The target is dipeptidase E (peptidase S51) from Shewanella.

Target sequence: MGYIASAPDPKREYFSQTQQLYRKLNVQMSVYLELESEFTQTALNALLDCDVIHLSGGDTQRFLQAVKQRKLIAVFQAFVENGGAIVGVSAGAMLLTPSIASAALCGDKVTDQQSALSALNLVDFQFVPHVTQDQLIDSEFQQQLNLLKSRTYLCADNDALLQVGKNLLVYGAPSLIENPPR

Starting minibinder: QKPEEDLTIEERLARRRLRAEARRAERIARGEITEDTDPTEAVLNSSILPSPDFGYVILDSNGFFQ

In silico complex, binder last:
Amino acid sequence: MGYIASAPDPKREYFSQTQQLYRKLNVQMSVYLELESEFTQTALNALLDCDVIHLSGGDTQRFLQAVKQRKLIAVFQAFVENGGAIVGVSAGAMLLTPSIASAALCGDKVTDQQSALSALNLVDFQFVPHVTQDQLIDSEFQQQLNLLKSRTYLCADNDALLQVGKNLLVYGAPSLIENPPR
Amino acid sequence: QKPEEDLTIEERLARRRLRAEARRAERIARGEITEDTDPTEAVLNSSILPSPDFGYVILDSNGFFQ
């Protein structure tokens, strides 16, 4: 499988840690792609020949900006359409949604330019990772959540979602907020 | 004969579609799924990683699937 770094990682620290986790599942992660300082067509081609791509955690807005600068939104959408799989963790998971506006709820800096926040749109809901019980009862968090005006899954660290076609499978106990537009 | 490194992105994605279709056809022939099998069921029956026969995405808060 392939790995896409959210930012430059010249010592491969995060890549090596992720390789070790997948090795415990008998999955070999042999391709590394970085989109800013070490990007090559050869690495992209090797990545697209993989069956599964891992999107790393990190700075969500920076990661999305790099994906857009390399013009890879349509490429990754087509990868899944043609039978590929993408596993996104934290920031990488938010990239799979229609917009990364929800990243502000987990402490990321997000621009006010809504067009810059549009993402891979491989699911039709918003996603907030790392949700804690204290946040669920916090009034400021709830106010920020209501500003999303979109169906949102709030996922604690042990929660995950699997989307295949139009079907969604829920792991753990995510909270669903139906937040429809007015 | 075109070397593998010279394939375009479109050609690589087309080859991926053919691989996914071939894997699905093989599983149907083995009786593991049918043409009417729900894609979610098919993905779960194939072990989610490493070789999917359907496209899917996982949104993972903090590495649940690792």

Every structure and outcome here is a computer prediction, not a laboratory measurement.

## Mutant 1

Q: The binder's loop residue Gly55 grazes the target's Val80, Gly83, Gly84, Val164 and Gly165. What does Gly55Trp do to this starting design, our first parent?

A: Predicted affinity decreases sharply, and no reliable pose emerges. There is probably no room for so large a ring.

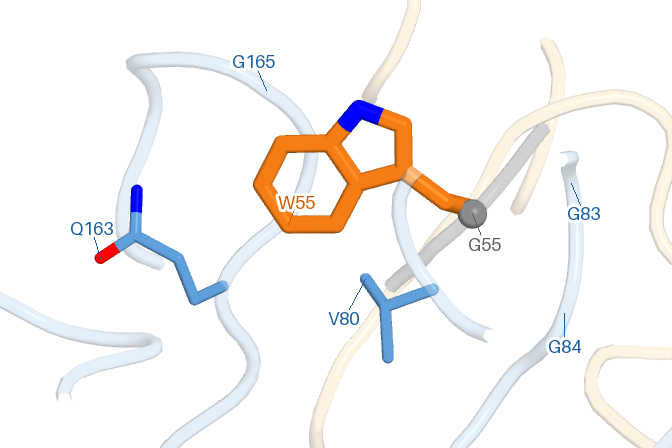
Gly55Trp near the target's Val80, Gly83 and Gly165, with the old residue gray, the new one orange and the target blue. Here and below, any dashes link polar atoms that lie close in one sampled model; a bond that most other predictions lack is treated as absent in the text.

## Mutant 2

Q: In the binder's first helix, Arg17 hydrogen-bonds to the target's Asn82, and Arg23 forms a salt bridge with its Asp51. How do Arg17Leu and Arg23Lys fare?

A: The calculation strongly disfavors them and finds no dependable pose. Either change could be responsible.

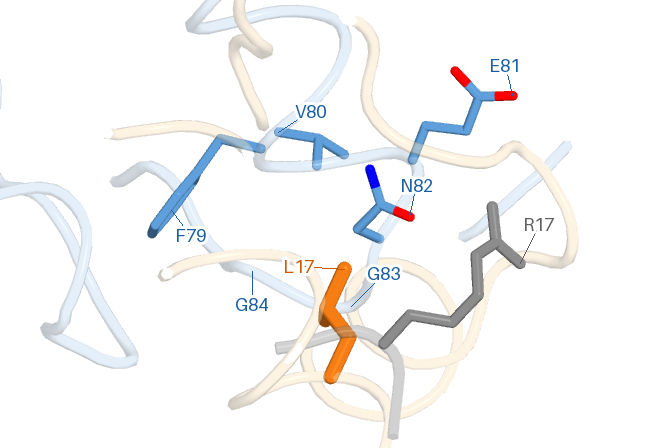
Arg17Leu, overlaid on the parent's pose, near the target's Glu81 and Asn82.

## Mutant 3

Q: Leu44, in the binder's second helix, touches the target's Leu169. Leu59, on the binder's strand, nestles among the target's Ala93, Leu96, Val123, Phe125 and Phe127. What follows from Leu44Met and Leu59Glu?

A: Predicted affinity decreases greatly, leaving the pose uncertain. Burying a charge in that hydrophobic pocket is the likelier cause, though neither change is isolated.

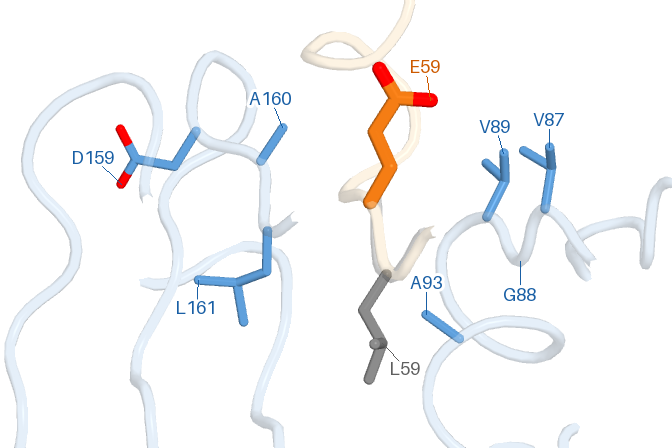
Leu59Glu near the target's Val89, Ala93 and Leu161.

## Mutant 4

Q: Just beyond the pocket-filling Leu59, the binder's Ser61 hydrogen-bonds to the backbone of the target's His130, Cys155, Ala156 and Asp159. What about Leu59Val with Ser61His?

A: This mutant is heavily disfavored by the calculation and has no trustworthy pose. Valine may underfill the pocket, or histidine may crowd its neighbors.

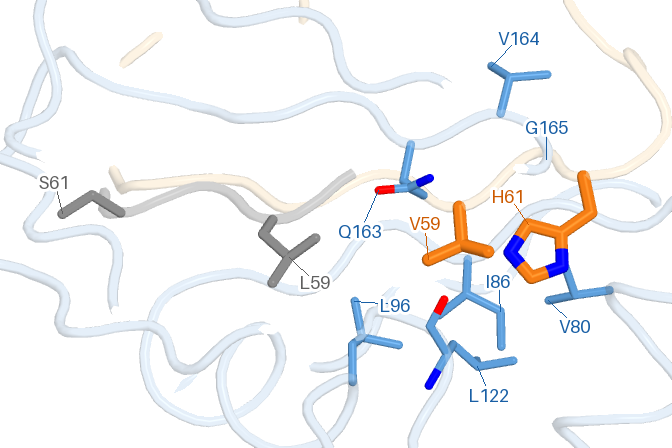
Leu59Val and Ser61His, overlaid on the parent's pose, with the target's Val80, Leu96 and Leu122.

## Mutant 5

Q: Near the binder's end, Phe65 rests against the target's Ala160 and Tyr171. How does Phe65Tyr compare?

A: Predicted affinity decreases. The tyrosine leaves those partners and only brushes the target's Leu21, while binder residues 64 and 66 also lose contacts. The added hydroxyl probably fits poorly and displaces the tail.

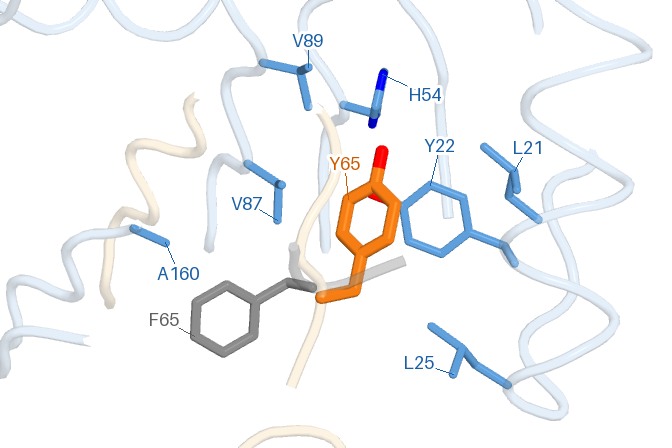
Phe65Tyr near the target's Leu21, Tyr22 and Ala160.

## Mutant 6

Q: The binder's Ala20 skims the target's Asn82 and Gly83, Pro52 meets its Asp51, Ser61 bonds to its backbone, and Phe64 touches its Asn158, Ala160 and Tyr171. What happens with Ala20Leu, Pro52His, Ser61Ile and Phe64Asn?

A: A large decrease in predicted affinity follows. Without a reliable pose, the cause cannot be assigned.

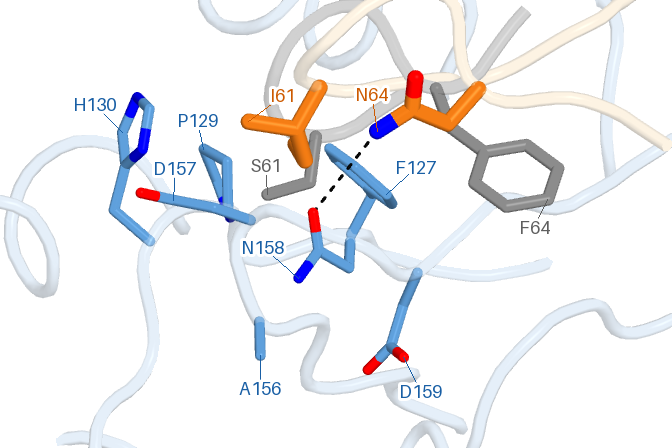
Ser61Ile and Phe64Asn near the target's Pro129, His130 and Asn158.

## Mutant 7

Q: The binder's Arg17 bonds to the target's Asn82 through both backbone and side chain. What does Arg17Asn do?

A: Predicted affinity is essentially unchanged, so the parent stays. Asn17 keeps the backbone bond and packing, and the binder's Arg15 and Arg19 gain bonds to the target's Asp49. The lost side-chain bond seems dispensable, or is offset.

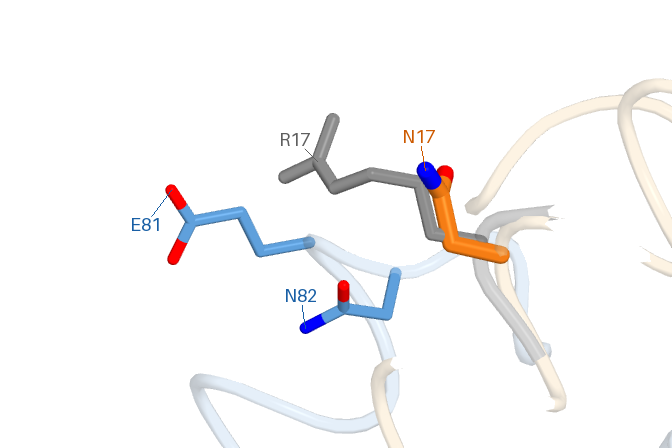
Arg17Asn beside the target's Glu81 and Asn82.

## Mutant 8

Q: The binder's Arg16 forms a salt bridge with the target's Asp51 and bonds to its backbone at Leu48 and Cys50. The binder's Ile58 touches the target's Val87 and Leu162. How do Arg16Phe and Ile58Leu fare?

A: The calculation disfavors the pair. Leu58 keeps the same contacts, whereas Phe16 retains only packing against the target's Phe79 and Asn82. Losing arginine's polar bonds is the probable cost.

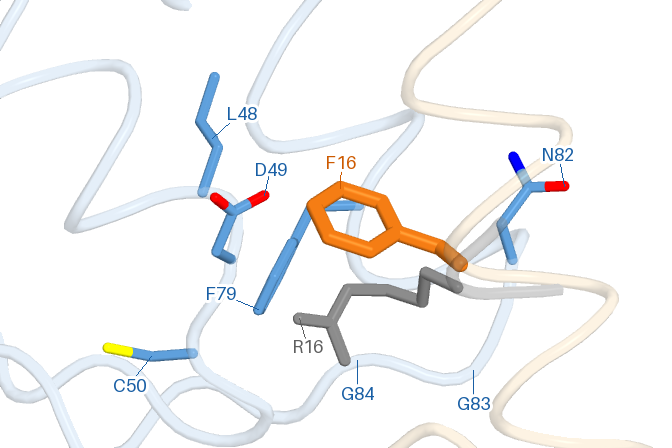
Arg16Phe near the target's Leu48, Cys50, Phe79 and Asn82.

## Mutant 9

Q: The binder's Asp60 pairs with the target's backbone at Gly88 and Ser90. Pro52 meets the target's Asp51, Gly55 its Gly84, and Phe65 its Tyr171. What comes of Pro52Glu, Gly55Glu, Asp60Asn and Phe65Val?

A: Predicted affinity decreases steeply, with no credible pose. Charge repulsion at position 52 and crowding at 55 are both plausible.

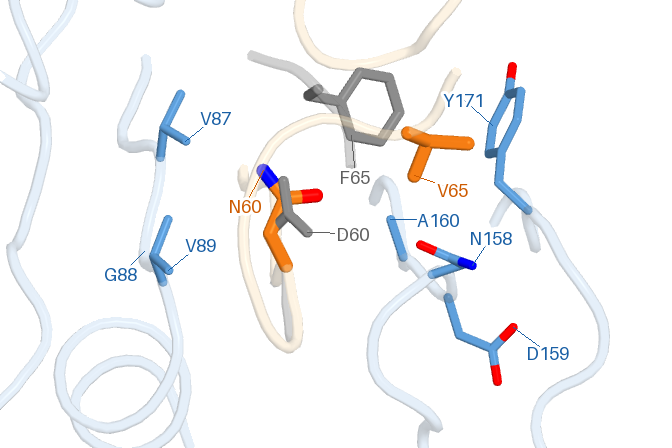
Asp60Asn and Phe65Val near the target's Gly88, Val89 and Tyr171.

## Mutant 10

Q: The binder's loop residue Pro50 lightly contacts the target's Asp51. What is the effect of Pro50Gly?

A: The calculation favors it, and it becomes the parent. Gly50 also grazes the target's Val52, and the binder's Arg16 and Arg19 gain bonds to the backbone of the target's Asp49. A more flexible loop may let the helix settle better.

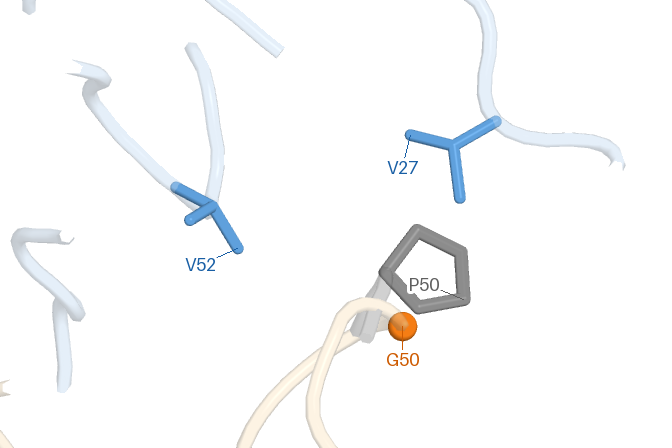
Pro50Gly near the target's Val27 and Val52.

## Mutant 11

Q: The binder's Asp60 touches the target's Val89 and Ala160, and Ser61 bonds to the target's loops around His130 and Asp159. What about Asp60Ile with Ser61Asn?

A: Predicted affinity decreases. Ile60 keeps the backbone pairing and adds contact with the target's Val87, but Asn61 loses the bond to its Asp159, and the binder's Leu59 slips from the target's Val123. A less snug strand may be responsible.

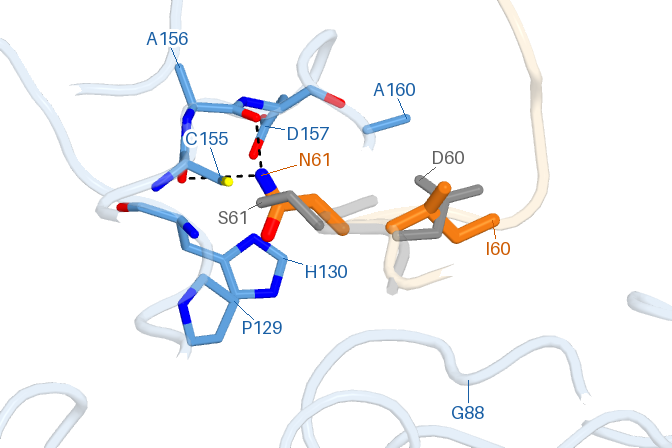
Asp60Ile and Ser61Asn near the target's Gly88, His130 and Ala160.

## Mutant 12

Q: The binder's Tyr56 and Ile58 both touch the target's Leu162, Asn62 meets its His130 and Asp157, and Glu5 grazes its Asn45. How do Glu5Lys, Tyr56Met, Ile58Thr and Asn62Phe compare?

A: This combination is disfavored by the calculation. Most contacts survive, and Phe62 adds a backbone bond to the target's Asn158, but Thr58 no longer reaches Leu162. A smaller, polar residue probably covers that hydrophobic patch poorly.

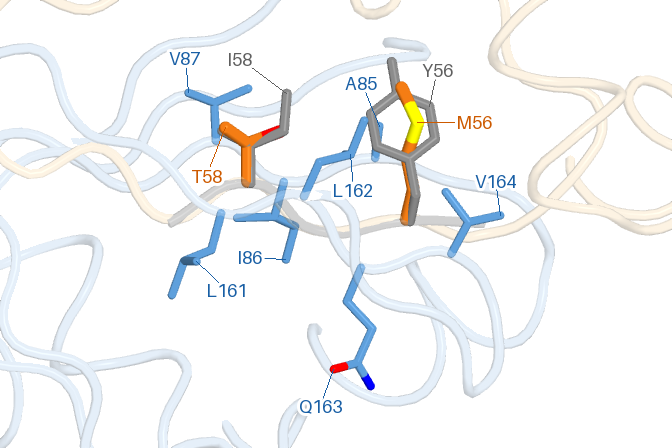
Tyr56Met and Ile58Thr near the target's Val87, Leu162 and Val164.

## Mutant 13

Q: The binder's Arg16 pairs with the target's Asp51, Ile58 touches its Val87 and Leu162, and Ile48 and Gln66 skim its Tyr171 and Leu25, respectively. What do Arg16Glu, Ile48Val, Ile58Leu and Gln66Pro do?

A: Predicted affinity decreases, and the pose shifts. Leu58 holds its contacts, but the first helix relocates, bringing Glu16 against the target's Ser175, Leu176 and Ile177. Repulsion from the target's Asp49 and Asp51 may drive it away.

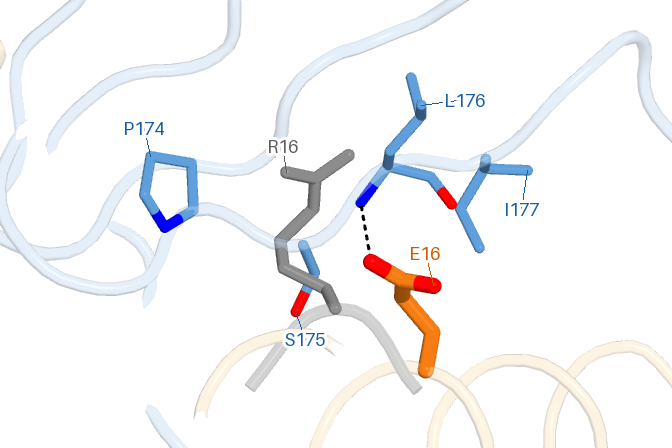
Arg16Glu, with the parent overlaid on the new pose, near the target's Ser175, Leu176 and Ile177.

## Mutant 14

Q: The binder's Ser61 hydrogen-bonds to the target's His130, Cys155, Ala156 and Asp159. What happens with Ser61Val alone?

A: The calculation strongly disfavors it. Val61 sits in the same site without those bonds, and the binder's Asp60 and Asn62 lose packing. These losses may matter in this parent, but need not explain the whole drop.

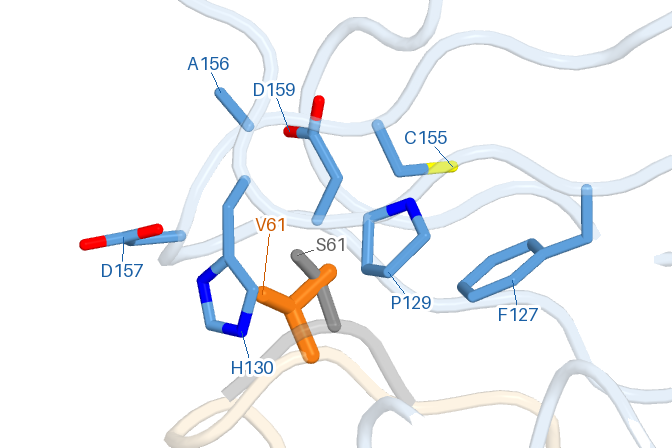
Ser61Val among the target's Pro129, His130, Cys155 and Asp157.

## Mutant 15

Q: The binder's Leu49 touches the target's Tyr22 and Val27, Ser51 bonds to its Asp51, Phe54 skims its Gly83 and Val164, and Ala14 has no lasting contact. What follows from Ala14Glu, Leu49Phe, Ser51Ala and Phe54Tyr?

A: Predicted affinity increases, making this the parent. Phe49 additionally reaches the target's Met1, Leu25 and Val87, while Ala51 gives up its hydrogen bond. Fuller hydrophobic packing is a plausible reason, though no change is tested alone.

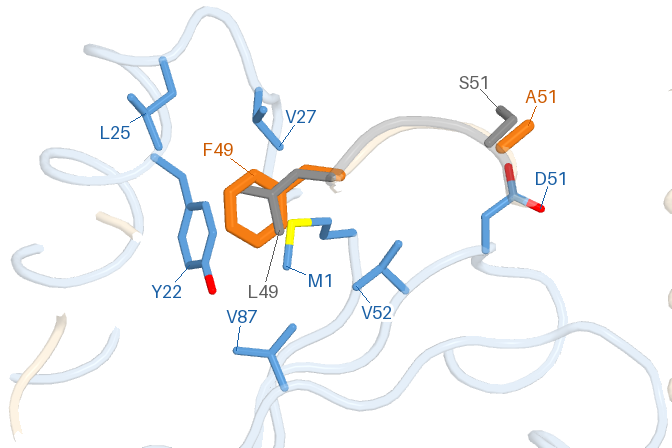
Leu49Phe and Ser51Ala near the target's Met1, Tyr22, Leu25 and Asp51.

## Mutant 16

Q: The binder's Ser61 still bonds to the target's backbone, and Asn62 touches the target's His130 and Asp157. How do Ser61Val and Asn62Arg fare?

A: The calculation has no real preference, and the parent stays. The strand's end rearranges: Val61 takes over pairing with the target's Gly88 from Asp60, while Arg62 bonds to His130 and forms a salt bridge with Asp157. Gains and losses apparently cancel.

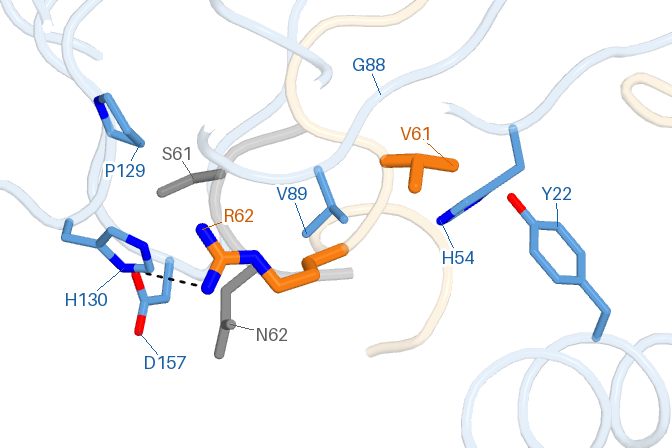
Ser61Val and Asn62Arg, with the parent overlaid on the new pose, near the target's Gly88, His130 and Asp157.

## Mutant 17

Q: The binder's Arg16 pairs with the target's Asp51, Val43 touches its Val164, Leu59 fills its hydrophobic pocket, and Asn62 meets its His130. What about Arg16Trp, Val43Gln, Leu59Phe and Asn62His?

A: Predicted affinity decreases drastically, and no pose is dependable. Losing the salt bridge or overfilling the pocket could each contribute.

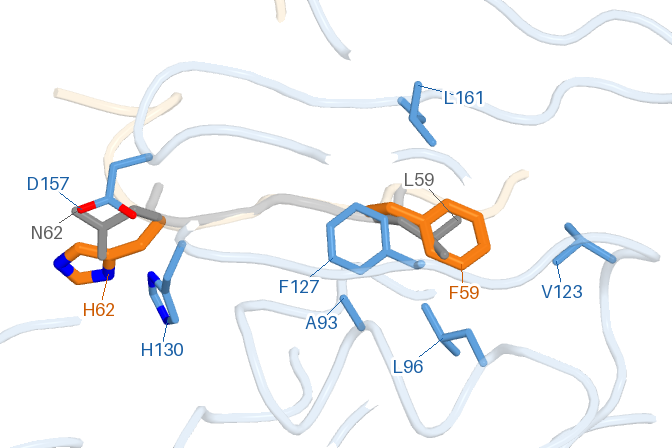
Leu59Phe and Asn62His near the target's Leu96, Phe127 and His130.

## Mutant 18

Q: The binder's Ile48 grazes the target's Leu162, and Ser61 bonds to the target's backbone. What do Ile48Leu and Ser61Val do together?

A: The calculation favors this mutant, and both changes are kept. Leu48 has no lasting target contact, and Val61 lies against the target's Pro129, His130, Cys155, Ala156 and Asp157, just as in the strongly disfavored mutant 14. The contacts do not explain the reversal; the surrounding sequence seems to matter.

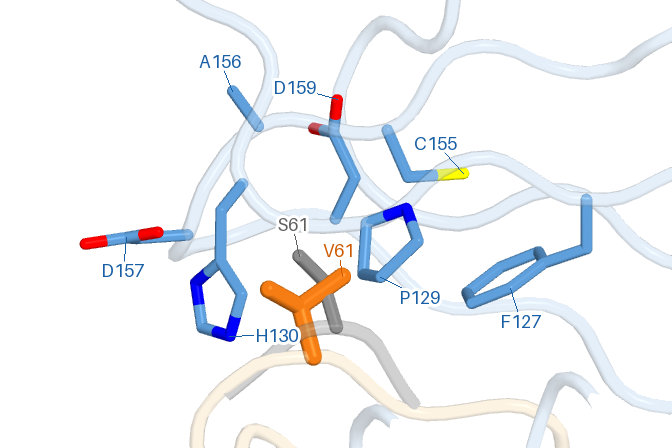
Ser61Val among the target's Pro129, His130, Ala156 and Asp157.

## What the target wants

Mutant 18 is the best design overall, with a confidently modelled interface and much higher predicted affinity than the start. It carries Ala14Glu, Ile48Leu, Leu49Phe, Pro50Gly, Ser51Ala, Phe54Tyr and Ser61Val.

Final minibinder: QKPEEDLTIEERLERRRLRAEARRAERIARGEITEDTDPTEAVLNSSLFGAPDYGYVILDVNGFFQ

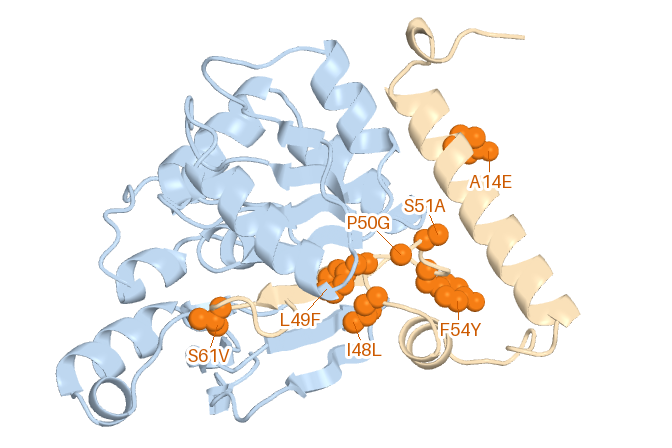
The final complex, with the target pale blue, the binder pale orange and the changed side chains as orange spheres.

The predictions favor a binder strand, residues 56 to 60, that pairs with the target's backbone on both sides. It carries hydrophobic side chains at 56 to 59, with Leu59 in the pocket by the target's Leu96 and Phe127. They also favor Arg16 facing the target's acidic Asp49 and Asp51 region, glycine at binder positions 50 and 55, and phenylalanine at 65. Phenylalanine at 49 appears to suit the patch around the target's Tyr22. Binder position 17 tolerates asparagine, while the choice between serine and valine at 61 depends on context.

The predictions argue against bulk at binder position 55 and a hydroxyl on the ring at 65. Less certainly, since these changes come only in combinations, they disfavor replacing Arg16 or Leu59, or making position 58 polar.